Designing a minibinder against the bacterial phosphocarrier protein HPr

Target, HPr: MKLEKSITIINKLGLHARAASKLVGTASRFESKIILNRSGQEADAKSIMSVLMLAASQGTELQITIKGADAEEAWDHVATLINNRFDEDE

Starting binder: SSPEERAAALEELVGWFKEILTPENVRQGILDEGKKPNIDPEQYNAFRQMMIDEAEQMNAEQLKKFLTPEGKRIMFMQFVKALQ

Predicted starting complex, target first:
Amino acid sequence: MKLEKSITIINKLGLHARAASKLVGTASRFESKIILNRSGQEADAKSIMSVLMLAASQGTELQITIKGADAEEAWDHVATLINNRFDEDE
Amino acid sequence: SSPEERAAALEELVGWFKEILTPENVRQGILDEGKKPNIDPEQYNAFRQMMIDEAEQMNAEQLKKFLTPEGKRIMFMQFVKALQ
């Protein structure tokens, strides 16, 4: 199964080290391959170093490609985390 | 890429993590932005070790992306943002 989704980073500090760690931790729960894309720069969502290198600030739109048997569940958890501002107050 | 090229890139990147991406340097980076550092050394070192462990699984092409001046700057600034 393959999903192609779009999502916007909404927490004030963006995809910094702590947020990136949570994203990687969430994505790593799933068998699906999860690829983030920021304006042509791809990152494996299970790679902390790749995610950090995206430098996705607040307001950045990411394209997300999810491929695997658990793709819908993976999307639901990843989107929830991002839309909850990575559990940050702002 | 050759095994020697990979080993050299890995050694350089891990050295940079250990010698430059330190709690002390990140603390100074936060202060340079006029912010107050909030660094737990044990959590910081655990996170850096996770990056080292990941780097050990990379090929030379992947490692070299992080060794550029821009790559190093981006990684450093993500810690500065996170630990204030």
């Amino acid at each position: 199964m393959k999903l192609e989704k779009s999502i916007t980073i909404i927490n004030k500090l963006g995809l910094h080290a702590r947020a990136a760690s949570k994203l990687v931790g969430t994505a790593s729960r799933f068998e699906s391959k999860i690829i983030l894309n920021r304006s042509g720069q791809e990152a494996d969502a299970k790679s902390i170093m790749s995610v950090l290198m995206l430098a996705a600030s607040q307001g950045t739109e990411l394209q997300i490609t999810i491929k695997g048997a658990d793709a819908e569940e993976a999307w639901d958890h990843v989107a929830t985390l991002i839309n909850n501002r990575f559990d940050e107050d702002e | 890429s050759s095994p020697e090229e990979r080993a050299a890139a890995l050694e350089e990147l891990v050295g940079w993590f250990k010698e430059i991406l330190t709690p002390e340097n990140v603390r100074q980076g936060i202060l340079d932005e006029g912010k107050k550092p909030n660094i737990d050394p044990e959590q910081y070192n655990a996170f850096r070790q996770m990056m080292i462990d990941e780097a050990e699984q990379m090929n030379a092409e992947q490692l070299k992306k992080f060794l550029t001046p821009e790559g190093k700057r981006i990684m450093f600034m993500q810690f500065v943002k996170a630990l204030q």

All structures and effects on binding described here are computed, not measured.

1. The starting binder is the first template, the best design so far against which a variant is judged. Phe17Met changes a residue in its helix 1 that rests against target Met49. After this change, the binder is predicted to show about the same affinity as the template. The methionine makes no steady contact with HPr, which suggests that the ring's contact contributes little. Phe17 stays.

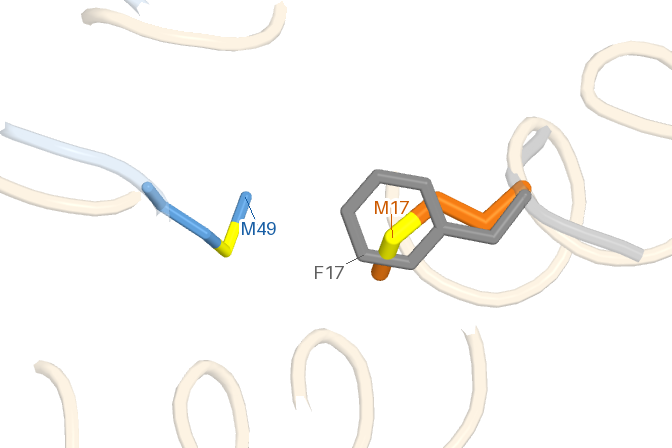
Phe17Met beside target Met49, with the old side chain in gray, the new one in orange and the target in blue. Each close-up shows one of several predicted models, with close polar atoms joined by dashes; only those that persist from model to model count as bonds in the text.

2. Phe47Gln, in helix 3, replaces a ring that lies against target Ala17, Ser21 and Ile48. With the template as reference, predicted affinity decreases. The glutamine still touches Ala17 and hydrogen-bonds to its backbone, but no longer reaches Ser21 or Ile48. A hydrogen bond probably cannot repay the loss of nonpolar packing here, and the change is dropped.

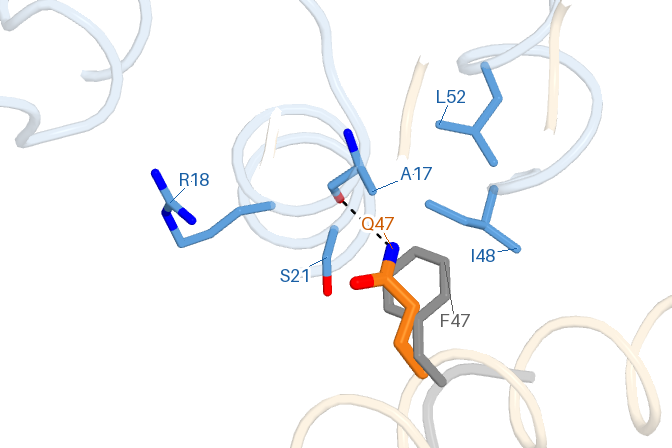
Phe47Gln with target Ala17, Arg18, Ser21, Ile48 and Leu52.

3. Gly71Ala adds a methyl group in helix 5, where the glycine only grazes target Met53. As a result, a large amount of predicted affinity is gained. The alanine now packs against Met53, while binder Phe47 trades target Ile48 for Arg18. The methyl plausibly fills a small gap, and alanine also favors a helix more than glycine does. This variant becomes the template.

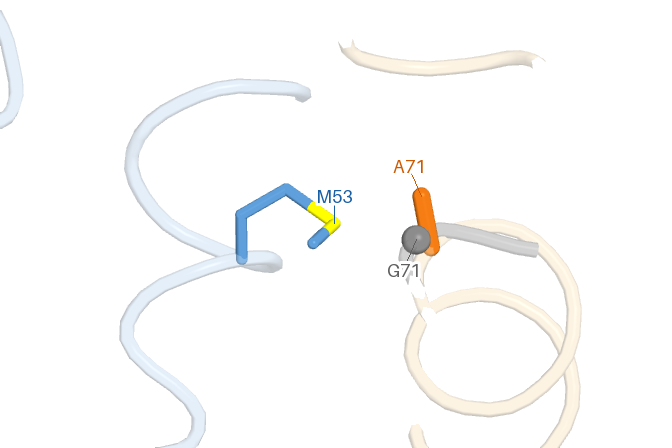
Gly71Ala beside target Met53.

4. Met50Leu alters a helix 3 residue that touches target Val24 and Ile48. Checked computationally, it looks like a downgrade. The leucine holds neither contact, and binder Phe47 shifts from target Arg18 to Ile48 and Leu52. Both side chains are hydrophobic, so the likely difference is shape: branched leucine lacks the reach of flexible methionine. Met50 is kept.

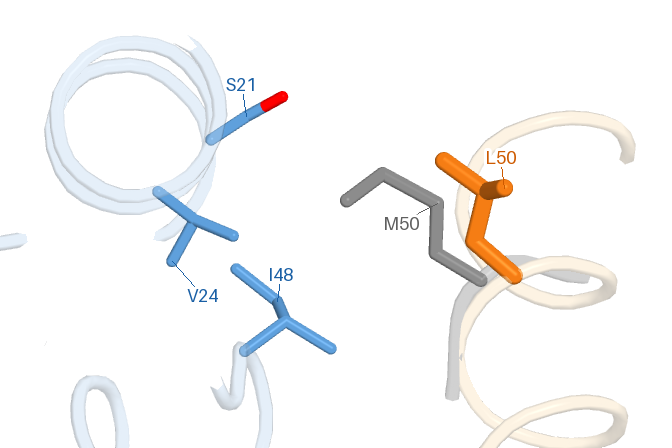
Met50Leu with target Ser21, Val24 and Ile48.

5. Lys81Gly removes a helix 5 side chain that leans on target His16. The predicted consequence is that binding worsens. The glycine merely brushes target Leu13, and binder Gln78 also loses His16, although it picks up target Ala55. Reduced cover of the histidine and a more flexible helix may both contribute. The template keeps Lys81.

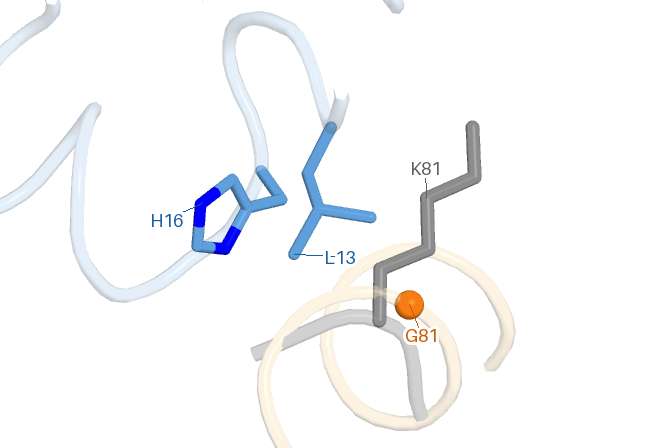
Lys81Gly with target Leu13 and His16.

6. Glu54Arg reverses a charge in helix 3. The glutamate hydrogen-bonds to target Ser47 and to the backbone of Ile48 and Met49, and packs against Ser47 and Met49. The computed verdict is greatly reduced binding. The variant cannot be placed on HPr with confidence. Backbone NH groups at the start of a helix, as on this part of the target, suit a carboxylate, and arginine presumably cannot stand in as their acceptor. Glu54 stays.

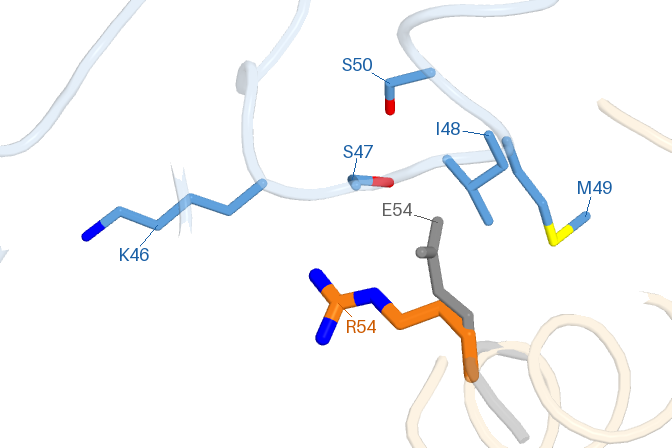
Glu54Arg with the target stretch from Lys46 to Ser50.

7. Met51Glu changes a helix 3 residue that nestles against target Ile48, Met49 and Leu52. After this change, the binder is expected to show a large loss in affinity relative to the template. No reliable bound arrangement emerges, so there are no new contacts to read. The probable cost is stripping water from a charge among hydrophobic side chains that offer it no partner. Met51 is retained.

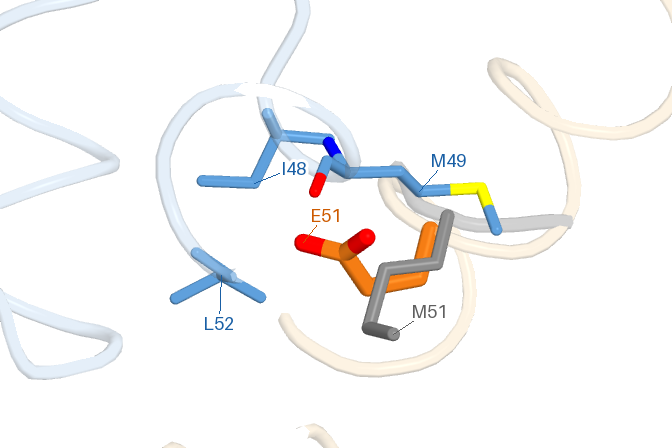
Met51Glu, with the variant laid onto the template's pose, near target Ile48, Met49 and Leu52.

8. Leu83Tyr falls in helix 5, where the leucine has no consistent contact with HPr. Measured against the template in the model, affinity increases. The tyrosine lies against target Arg18. Binder Gln43 replaces Phe47 as another neighbor of that arginine, while binder Phe47 and Glu54 gain packing on target Ile48. An aromatic ring offers a broad surface for arginine, which may explain the gain. Tyr83 joins Ala71 in the template.

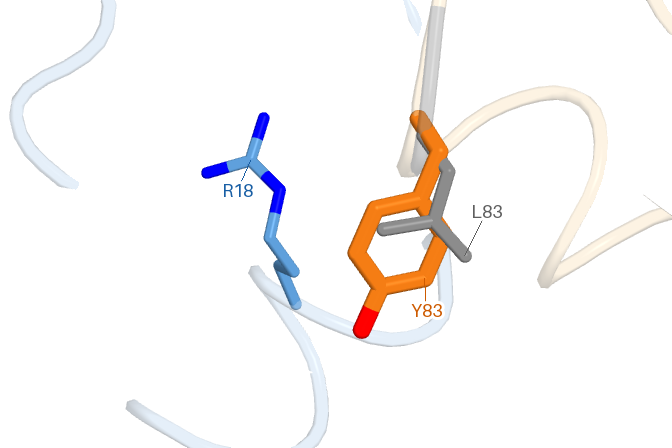
Leu83Tyr beside target Arg18.

9. Glu54Gly deletes the side chain that hydrogen-bonds to target Ser47 and the backbone of Ile48 and Met49. As a result, much of the predicted affinity is lost. The glycine scarcely reaches Ile48 and Met49, and the hydrogen bonds are gone. Since glycine adds neither bulk nor positive charge, the result suggests that the carboxylate itself matters. The template is unchanged.

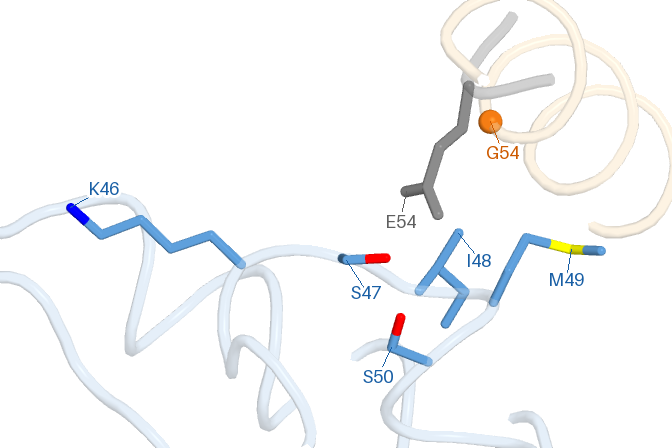
Glu54Gly with target Lys46, Ser47, Ile48, Met49 and Ser50.

10. Glu54Leu puts a nonpolar side chain at the same position, where the glutamate both packs against and hydrogen-bonds to target Ser47, Ile48 and Met49. In the computation, it looks like a severe downgrade. The model finds no dependable placement for the binder. Leucine could supply hydrophobic surface, but that apparently does not substitute for hydrogen-bond acceptors. Glu54 remains.

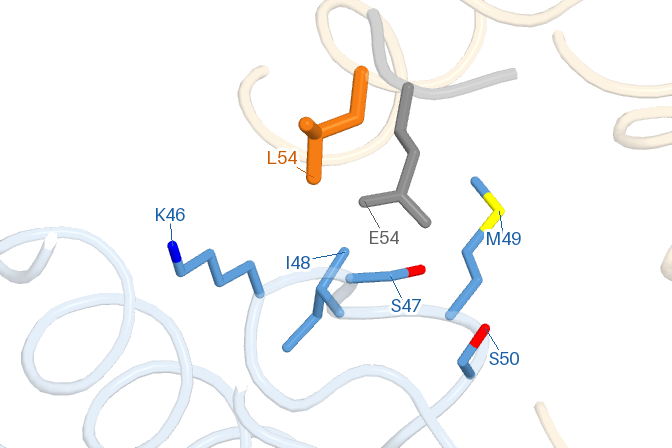
Glu54Leu beside target residues Lys46 through Ser50.

11. Phe17Met returns, now on the template carrying Ala71 and Tyr83, where the ring still touches target Met49. The modelled consequence is that binding holds. This time the methionine keeps the contact, and binder Leu13 also reaches Met49. A similar outcome in both backgrounds suggests that either hydrophobic residue serves. The template keeps Phe17.

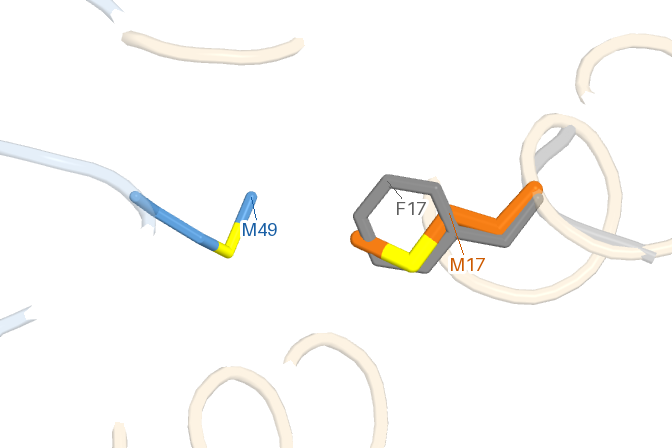
Phe17Met next to target Met49.

12. Ala71Leu enlarges the helix 5 residue that sits against target Met53. The predicted verdict is sharply reduced binding. The leucine still touches Met53, but packing disappears elsewhere: binder Gln43, Glu54 and Gln78 lose it with target Arg18, Ile48 and Ala55, respectively. Taken with glycine, this suggests a space that fits a methyl group, with a larger side chain disturbing how the binder sits. Ala71 stays.

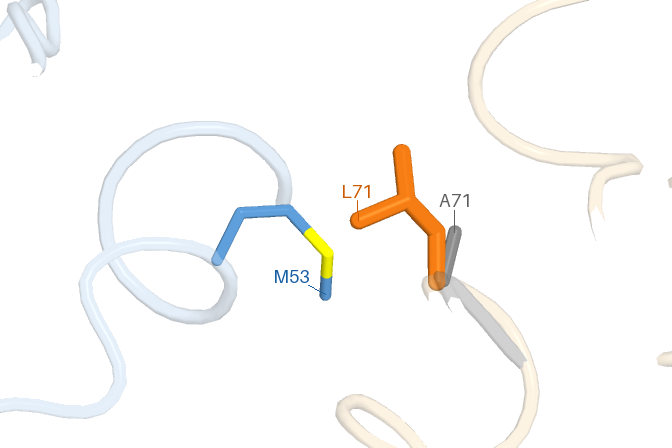
Ala71Leu beside target Met53.

13. Ala82Ile changes a helix 5 residue that packs against target His16, Ala17 and Arg18 and hydrogen-bonds to Arg18 through its own backbone. After this change, the binder is predicted to show far lower affinity than the template. The isoleucine keeps His16 and Ala17 but loses both interactions with Arg18. Binder Gln43, Phe47 and Met50 also shed contacts, although Gln78 gains a hydrogen bond to the backbone of target Leu52. The branched side chain seems too bulky for so close an approach, and Ala82 is kept.

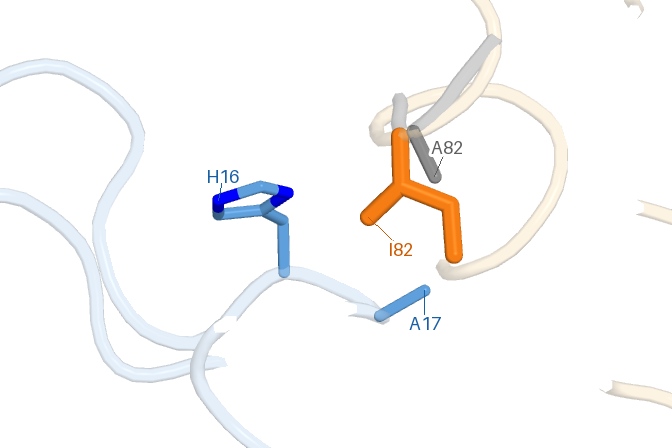
Ala82Ile, with the old binder laid onto the new pose, near target His16 and Ala17.

14. Gln43Asp places an acid in helix 3, where the glutamine rests on target Arg18. Relative to the template, computed affinity decreases. The aspartate forms a salt bridge with Arg18, while binder Ala82 stops packing against that arginine. The bridge may draw Arg18 out of a more useful position, though the contacts do not settle this. Pairing opposite charges is no guarantee of a gain, and Gln43 stays.

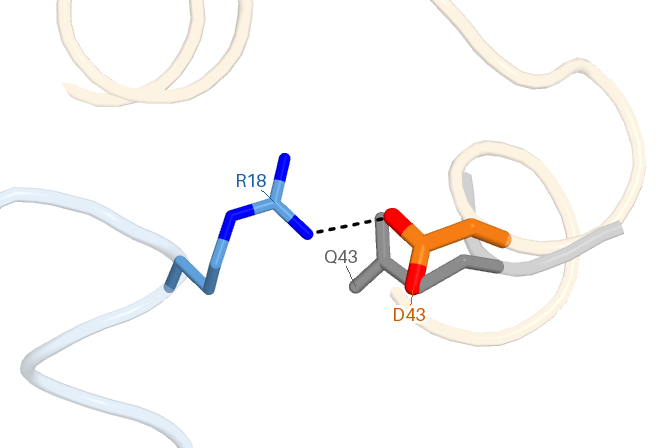
Gln43Asp beside target Arg18.

15. Phe47Ile exchanges the helix 3 ring that touches target Ala17, Ser21 and Ile48 for a smaller aliphatic group. As a result, predicted affinity is gained. The isoleucine keeps Ala17 and Ser21 and swaps Ile48 for Arg18. Binder Met50 and Met51 add target Val24 and Ile48, respectively, although binder Glu54 and Lys81 each lose some packing. Given the glutamine result, the site seems to want a nonpolar residue, and a compact one may let its neighbors settle closer. Ile47 enters the template.

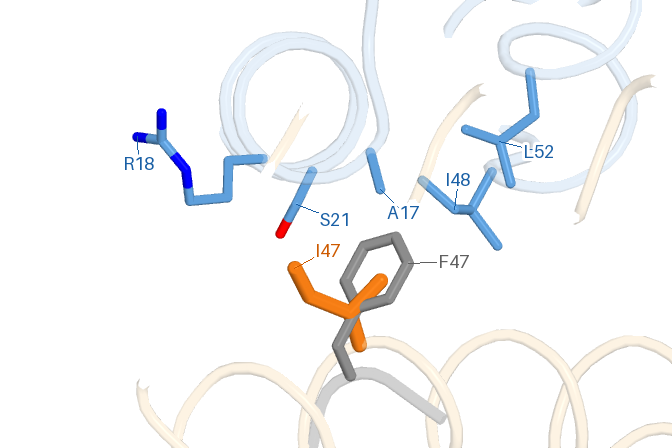
Phe47Ile with target Ala17, Arg18, Ser21, Ile48 and Leu52.

16. Glu54Asp shortens the acid that hydrogen-bonds to target Ser47 and the backbone of Ile48 and Met49. Checked in the model, it looks like an even trade. The aspartate preserves these hydrogen bonds and packs against the same stretch. Set beside arginine, glycine and leucine, this suggests that the carboxylate matters more than the length of its linker. The template retains Glu54.

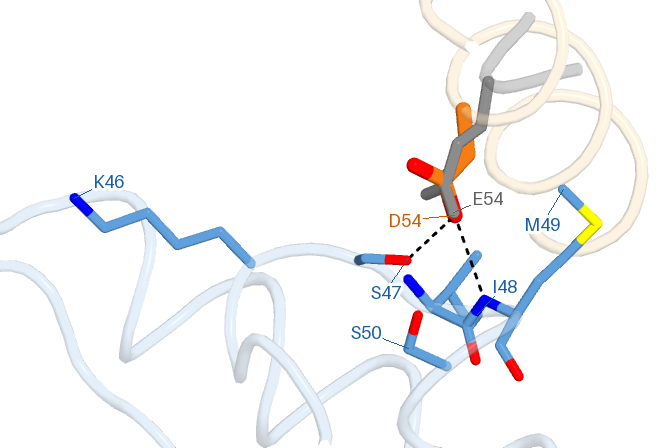
Glu54Asp with the target stretch from Lys46 to Ser50.

17. Gln78Tyr changes a helix 5 residue that touches target His16, Leu52 and Ala55 and shares a backbone-to-backbone hydrogen bond with Ala17. The predicted consequence is that binding holds. The tyrosine keeps that bond, exchanges target Leu52 for Leu15 and adds a hydrogen bond to the Ala55 backbone, while binder Met51 loses target Ile48. Gains and losses plausibly cancel, and Gln78 stays.

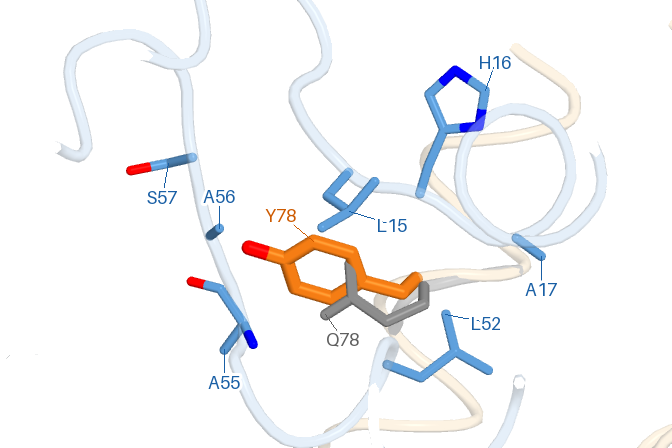
Gln78Tyr with target Leu15, His16, Ala17, Leu52 and Ala55 through Ser57.

The best design overall is variant 15, which carries Phe47Ile/Gly71Ala/Leu83Tyr. It is predicted to bind far better than the start, and its interface is modelled with confidence.

Final binder: SSPEERAAALEELVGWFKEILTPENVRQGILDEGKKPNIDPEQYNAIRQMMIDEAEQMNAEQLKKFLTPEAKRIMFMQFVKAYQ

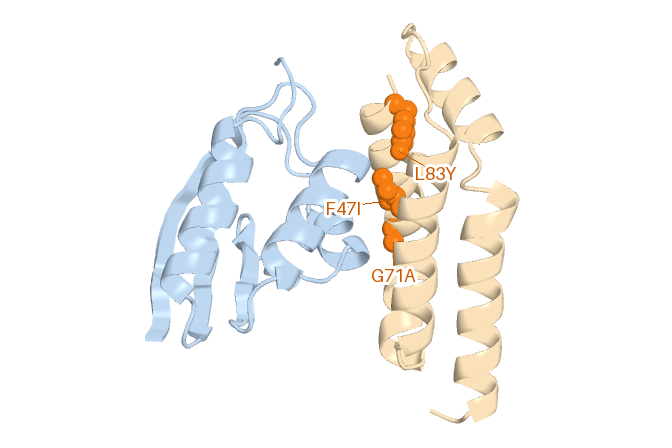
The final complex, with HPr in pale blue, the binder in pale orange and the side chains that differ from the start as orange spheres.

The predictions favor a binder that meets HPr mainly through helices 3 and 5. Binder position 54 needs an acid, glutamate or aspartate, to hydrogen-bond with target Ser47 and the backbone of Ile48 and Met49. Nearby, nonpolar side chains are favored: methionines at binder positions 50 and 51 cover target Val24, Ile48, Met49 and Leu52, and isoleucine at 47 meets target Ala17, Arg18 and Ser21.

In helix 5, the predictions favor alanine at 71, against target Met53, and at 82, against target His16, Ala17 and Arg18. They also prefer tyrosine to leucine at 83, beside target Arg18. Binder positions 17 and 78 tolerate methionine and tyrosine, respectively. The things to avoid in the binder, by these predictions, are above all removing the acid at 54, placing one at 51 and adding bulk at 71 or 82, followed by glycine at 71 or 81, glutamine at 47, leucine at 50 and aspartate at 43.